Nanobody variants against an HTH merR-type domain-containing protein

The target is an HTH merR-type domain-containing protein: MTMASSSTAAESEAAGPGAPMMHIGQLAERSDMSLRTIRHYDETGLLRPSGRTEGGFRLYTERDLERLLVIRRMKPLGYTLEEMGEVLTIVDALGATTDPARAAGLRADLLRFADSAKERRARLERNLEWADEYIELLESL

The starting nanobody, numbered sequentially along its chain, is: QLQLVESGGGLVQAGGSMRLSCAASRNIELAEVGWHRQAPGKQRELVAKIFDRSTDYADSVKGRFTISRDNTKNTVYLQMNSLKVEDTAVYYCAARPLLLSLEYWGQGTQVTVSS

In silico complex, binder last:
């Protein structure tokens, strides 16, 4: 039997309504992000809590942590809050659709973001070169 | 897409040690990565997984197996110590990019523990 080395789609997440939630302090610790930043993302709509306690305290899921970890990679590339939100919206829509044509369009949108990210990465490489040149200048004085 | 290649399997005596490697075709820092195994006639079972800084292990391997990640090499390892005949299986690496439900699987590597 010939079988390409390929993935199989598997739903392995615990998706029940009782899935564990974490409070903002745990989220901050696990994401290595400040409480202020996470609150700011809530206020601006980039990452709203998935729930709240009866006392109104923010509750976040493992998927919210995954979103923050992705956001943490987008920030150094200089994306705005709006641009980061667009990416997360496309990812959410891709996970929700069963229409192959819509999925293909969403993947094409993500590829355009990947191309943009490559351009931004090149700028960061140049900035590192300039930083190295400056350090060498100071050390040679 | 993401391709995974397992290596490091083979024959080992009970009580021995072995390290499996899972080399990814691209960066896997933003993925949940796991090792699974399937013994003959048995269902595939999760052995260990690593997600961000957290690891999780099947009860049958806790204290004997260690999963680790080297992001500079796009590689995940499974260090297996104090091996038992019951650990004999094909070991598979699987990776799920964050925010997706799709998993990518390698072809597997055979581990045989002889008594």
């Amino acid at each position: 039997m010939t079988m390409a080395s390929s993935s199989t789609a598997a739903e392995s997440e615990a998706a029940g309504p009782g899935a564990p939630m974490m409070h903002i302090g745990q989220l901050a610790e696990r994401s290595d992000m400040s409480l202020r930043t996470i609150r700011h993302y809530d206020e601006t709509g980039l990452l709203r809590p998935s729930g709240r306690t009866e006392g109104g305290f923010r509750l976040y899921t493992e998927r919210d942590l995954e979103r923050l970890l992705v956001i943490r990679r987008m920030k150094p590339l200089g994306y705005t809050l709006e641009e980061m939100g667009e990416v997360l919206t496309i990812v959410d829509a891709l996970g929700a659709t069963t229409d192959p044509a819509r999925a293909a369009g969403l993947r094409a949108d993500l590829l355009r973001f990947a191309d943009s990210a490559k351009e931004r990465r090149a700028r960061l490489e140049r900035n590192l070169e300039w930083a190295d040149e400056y350090i060498e200048l100071l050390e040679s004085l | 897409q993401l391709q995974l290649v397992e290596s490091g399997g083979g024959l080992v005596q009970a009580g021995g040690s072995m390290r499996l490697s899972c080399a990814a075709s691209r960066n896997i820092e933003l993925a949940e990565v796991g090792w699974h195994r399937q013994a003959p006639g048995k269902q595939r079972e999760l052995v260990a997984k690593i997600f961000d800084r957290s690891t999780d292990y099947a009860d049958s391997v806790k204290g004997r197996f260690t999963i680790s990640r080297d992001n500079t090499k796009n590689t995940v390892y499974l260090q297996m110590n104090s091996l038992k005949v019951e650990d004999t299986a094909v070991y598979y690496c699987a990776a799920r990019p964050l925010l997706l439900s799709l998993e990518y699987w390698g072809q597997g590597t055979q581990v045989t523990v002889s008594s």

All structures and outcomes here are computed predictions, and none is measured.

What happens when the binder's CDR3 loop takes the mutations L98G/L102F? The variant is predicted to be strongly deleterious. In the starting design, L98 rests against target E66 and L69, and L102 against target A9; afterward, the model cannot place the binder reliably. Glycine removes a side chain and loosens the backbone, while phenylalanine adds bulk, so either could be responsible.

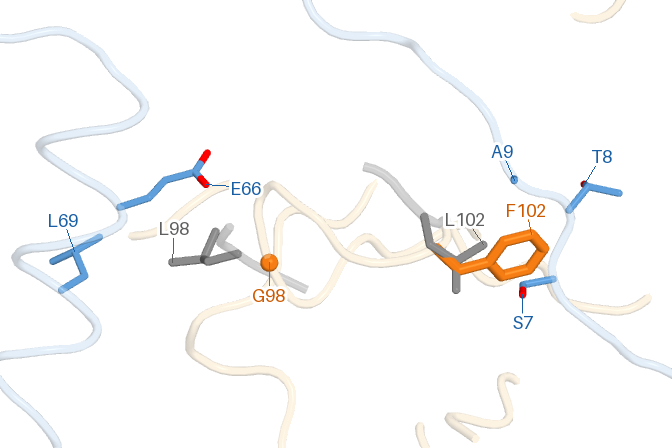
L98G/L102F is overlaid on the earlier pose near target A9, E66 and L69, with old side chains gray, new ones orange and target residues blue. Only one of the repeated predictions is pictured each time, with dashes for its possible hydrogen bonds; the text goes by what most predictions agree on, which may be fewer bonds.

How does the same loop fare with L98S/L99V? Predicted binding is much weaker. Binder L99 normally nestles among target R63, E66, R67, V70 and V91, with backbone hydrogen bonds to R63 and E66. The variant has no dependable pose, but shorter valine may underfill that site, and polar serine may be a poor substitute for L98.

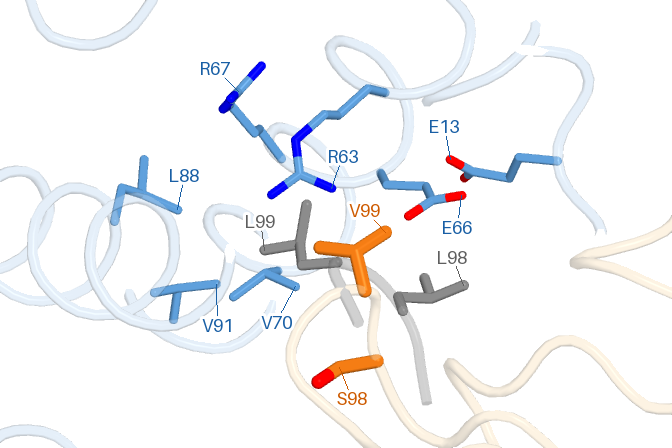
L98S/L99V is overlaid on the earlier pose near target R63, E66, R67, V70 and V91.

What about L30M/R53K, in the binder's CDR1 and CDR2? This pair comes out ahead in the prediction and becomes the best design so far. Where L30 lies against target R73, M30 also reaches V70. K53 grazes target E29, R30 and D32, whereas R53 has no consistent partner. The binder shifts, and its S101 loses a hydrogen bond to target E11. Flexible methionine may fit the helix better, though neither mutation is tested alone.

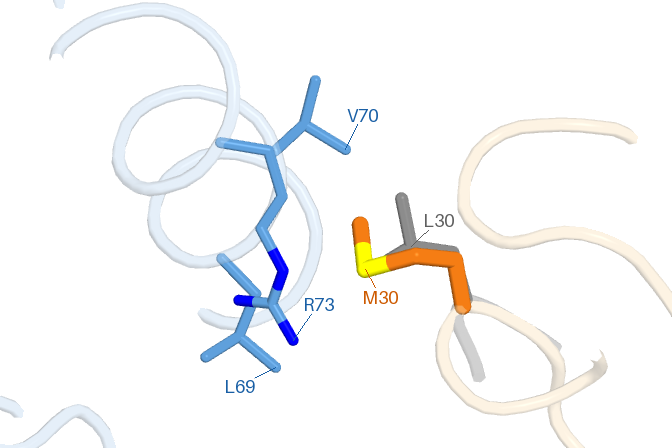
L30M is shown with target L69, V70 and R73.

Can one ring replace another in CDR2, as in F51H? The mutation is predicted to destabilize the complex severely. Binder F51 covers target L65, E66 and L69, while the histidine variant finds no convincing placement. A more polar ring probably suits those leucines poorly.

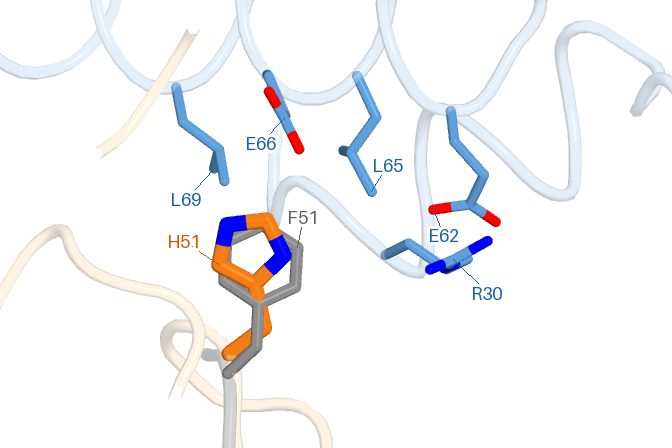
F51H is shown with target L65, E66 and L69.

What does removing a CDR1 charge with E29Q do? It is predicted to be neutral and is not kept. Binder E29 forms a salt bridge with target R73, which glutamine only brushes, and the hydrogen bond from binder S54 to target R30 also disappears. Neither interaction seems essential here.

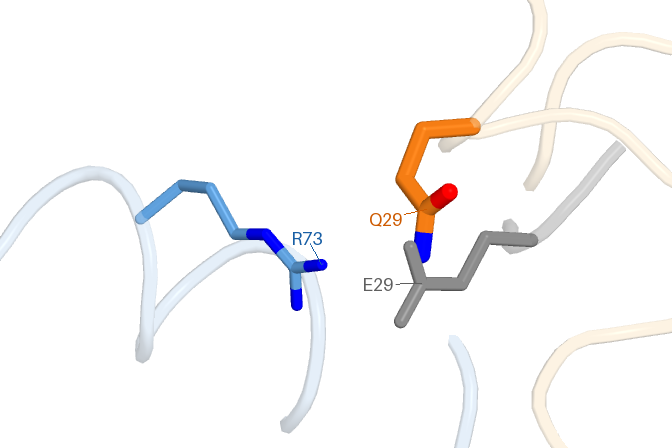
E29Q is shown with target R73.

Where does F51N/L98K leave the binder? It comes out far behind in the prediction. Both original side chains lean on target E66 and L69, and without them the pose is uncertain. Lysine might seem a match for E66, but both mutations put polar groups where nonpolar packing had been, a plausible cost that cannot be divided between them.

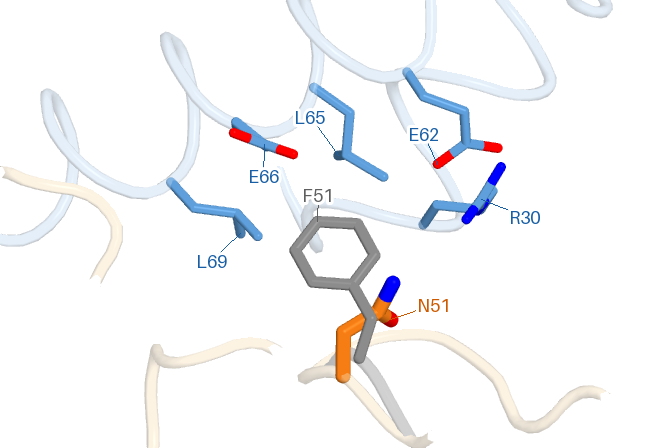
F51N is overlaid on the earlier pose near target L65, E66 and L69.

And if CDR3 gives up two opposite charges, through R96N/E103Y? This is predicted to diminish binding sharply. Binder R96 forms a salt bridge with target E66, while binder E103 has no regular partner at this stage. Losing the bridge is an appealing explanation, but with paired mutations and no trustworthy pose, the tyrosine could matter too.

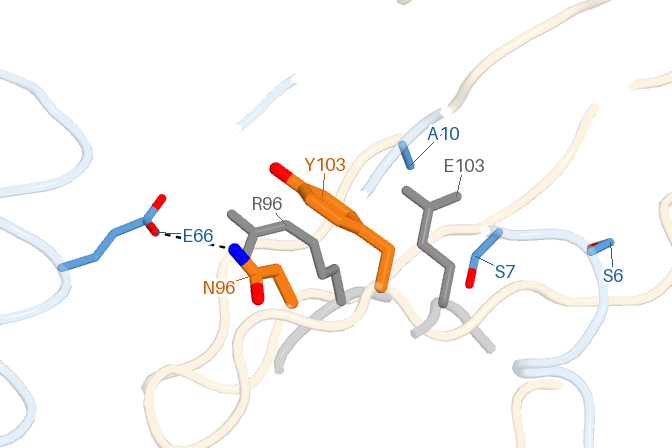
R96N/E103Y is shown with target S6, S7, A10 and E66.

How do the large side chains of F51R/L99W fare? They are predicted to be highly deleterious, leaving the binder without a settled position. Arginine brings charge to where F51 meets target L65 and L69, and tryptophan may crowd the site L99 fills beside target V70 and V91. Either could account for the loss.

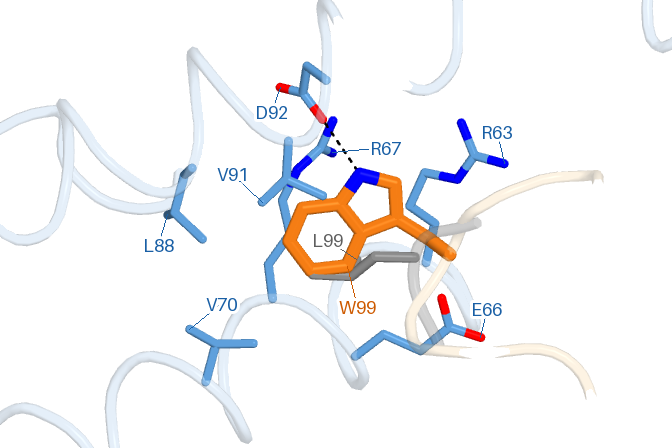
L99W is shown with target R63, E66, R67, V70, L88 and V91.

What does L98H do by itself? Predicted binding is far weaker. Binder L98's packing against target E66 and L69 gives way to an unresolved pose. This single mutation shows that the position matters in its own right, and the glycine, serine and lysine variants are all consistent with a need for nonpolar bulk there.

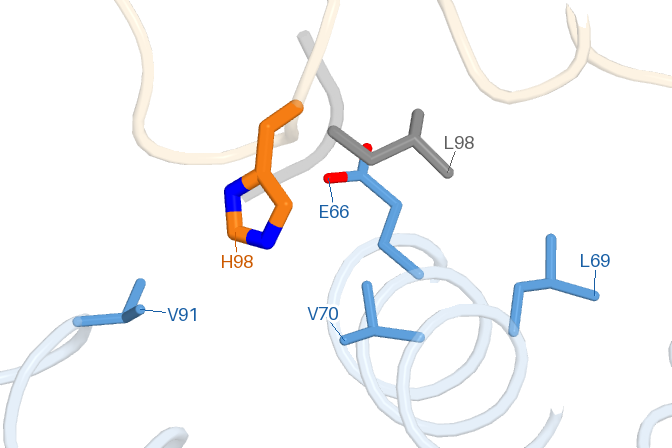
L98H is overlaid on the earlier pose near target E66, L69, V70 and V91.

Does E32V, in the binder's CDR1, make a difference? It is predicted to boost binding, and joins L30M/R53K in the best design so far. E32 makes no lasting contact, and V32 only skims target E66. Elsewhere, binder S101 regains its hydrogen bond to target E11, and binder L102 settles against target A9 and A10. Removing a negative charge near E66 may relieve repulsion.

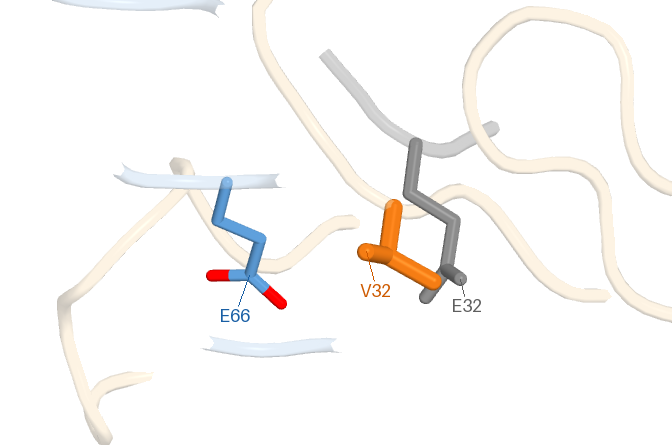
E32V is shown with target E66.

What does an extra methyl group in CDR2, from S54T, change? The effect is predicted to be neutral, so serine stays. Binder S54 hydrogen bonds to target R30, whereas threonine makes only glancing contact, again suggesting that this bond contributes little.

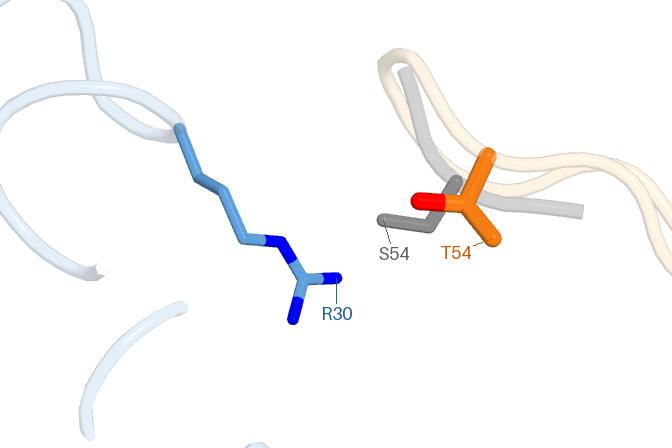
S54T is shown with target R30.

Can the binder exchange side chains of similar length with M30Q? The variant falls far behind in the prediction. M30 lies across target V70 and R73, but with glutamine no clear pose emerges. Leucine and methionine both support a modelled complex, so nonpolar character probably matters more than reach alone.

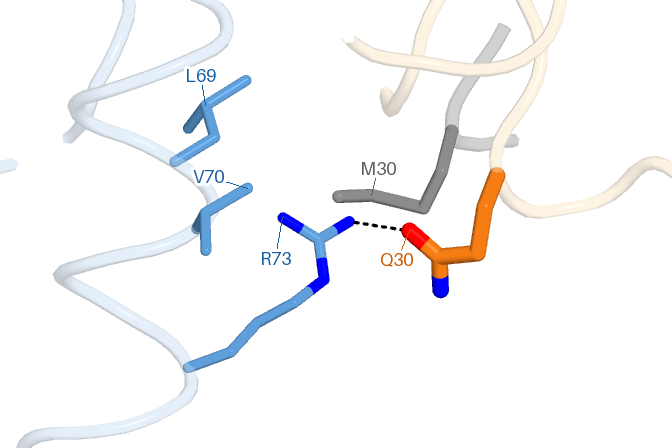
M30Q is shown with target L69, V70 and R73.

What follows from making CDR3 more hydrophobic with R96I? It is predicted to destabilize the complex greatly. Isoleucine cannot reproduce the salt bridge from binder R96 to target E66, and the binder's placement becomes unreliable. With no accompanying mutation, this strengthens the case that losing arginine also hurts the earlier R96N/E103Y variant.

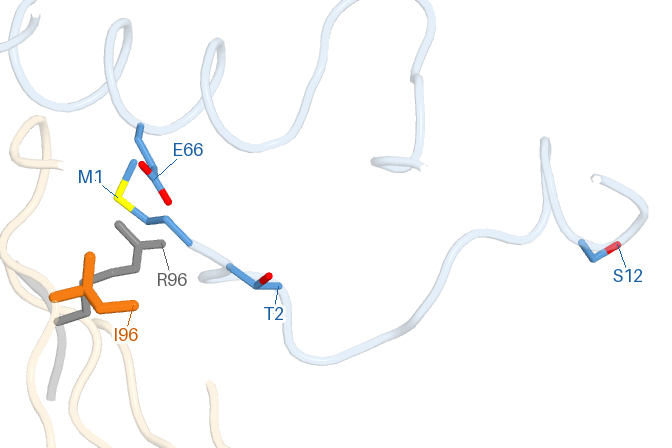
R96I is shown with target M1, T2, S12 and E66.

How does the binder respond to F51I? Predicted binding is stronger, making this the best design so far. F51 presses on target L65, E66 and L69, whereas I51 only lightly meets target R30, E62, L65 and L69. New contacts appear elsewhere: binder K49 forms a salt bridge with target E62, and binder S54 and L98 rest against target R30 and V70, respectively. A smaller side chain that stays nonpolar, unlike histidine, may let its neighbors approach more closely.

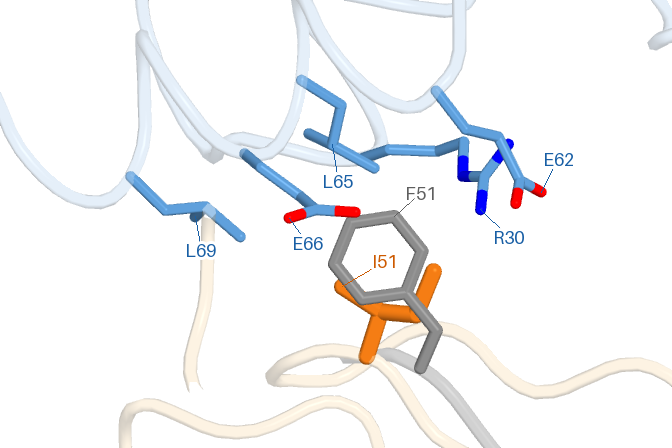
F51I is shown with target R30, E62, L65, E66 and L69.

Does S54T behave differently with I51 nearby? It is again predicted to be neutral and is left out. This time threonine preserves both the hydrogen bond and the packing with target R30. Binder K53 gains a salt bridge to target D32, and binder L102 meets target E11, yet these added contacts bring no clear computed benefit.

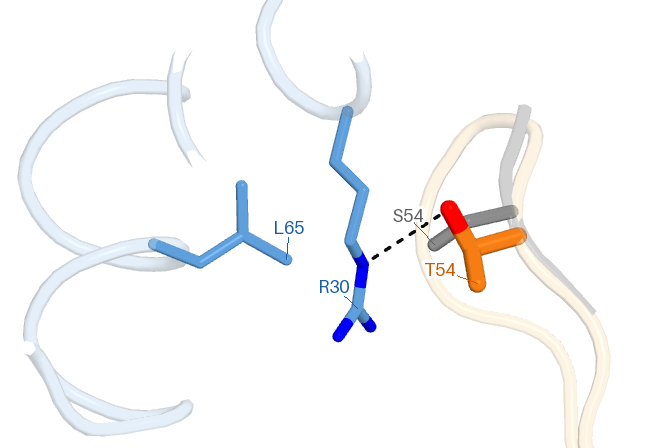
S54T is shown with target R30 and L65.

The best design overall carries L30M/E32V/F51I/R53K and comes out far ahead of the start in the prediction: QLQLVESGGGLVQAGGSMRLSCAASRNIEMAVVGWHRQAPGKQRELVAKIIDKSTDYADSVKGRFTISRDNTKNTVYLQMNSLKVEDTAVYYCAARPLLLSLEYWGQGTQVTVSS

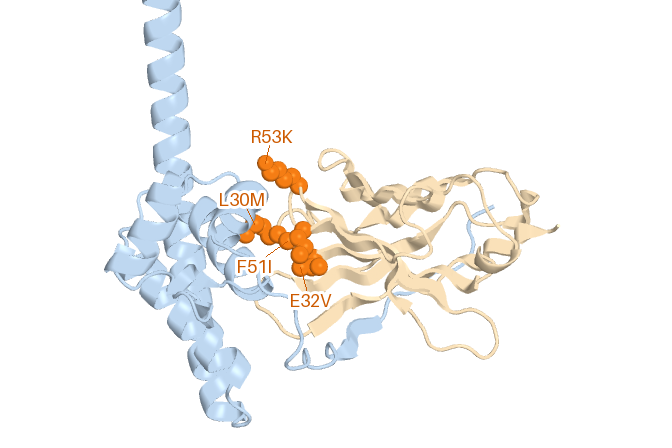
The final complex shows the target in pale blue and the binder in pale orange, with side chains that differ from the start as orange spheres.

What, then, does this target want from a binder? The predictions favor nonpolar side chains against the helical surface around target L65, L69 and V70: methionine at binder position 30, isoleucine at 51, and leucines at 98 and 99, although L99 is only ever changed alongside another residue. Near target E66, they favor arginine at binder position 96 for the salt bridge, and uncharged valine over glutamate at 32.

Around this core, the final model pairs binder K49 with target E62 and binder D52 with target R72, while binder S101 through W105 run along target T8 through S12, making backbone hydrogen bonds. These contacts are not tested individually. Binder positions 29 and 54 appear more forgiving, accepting glutamine and threonine, respectively.

The predictions argue against polar replacements at binder positions 30, 51 and 98, against giving up R96 and, less certainly, against resizing L99. They favor a snug hydrophobic center with complementary charge beside it.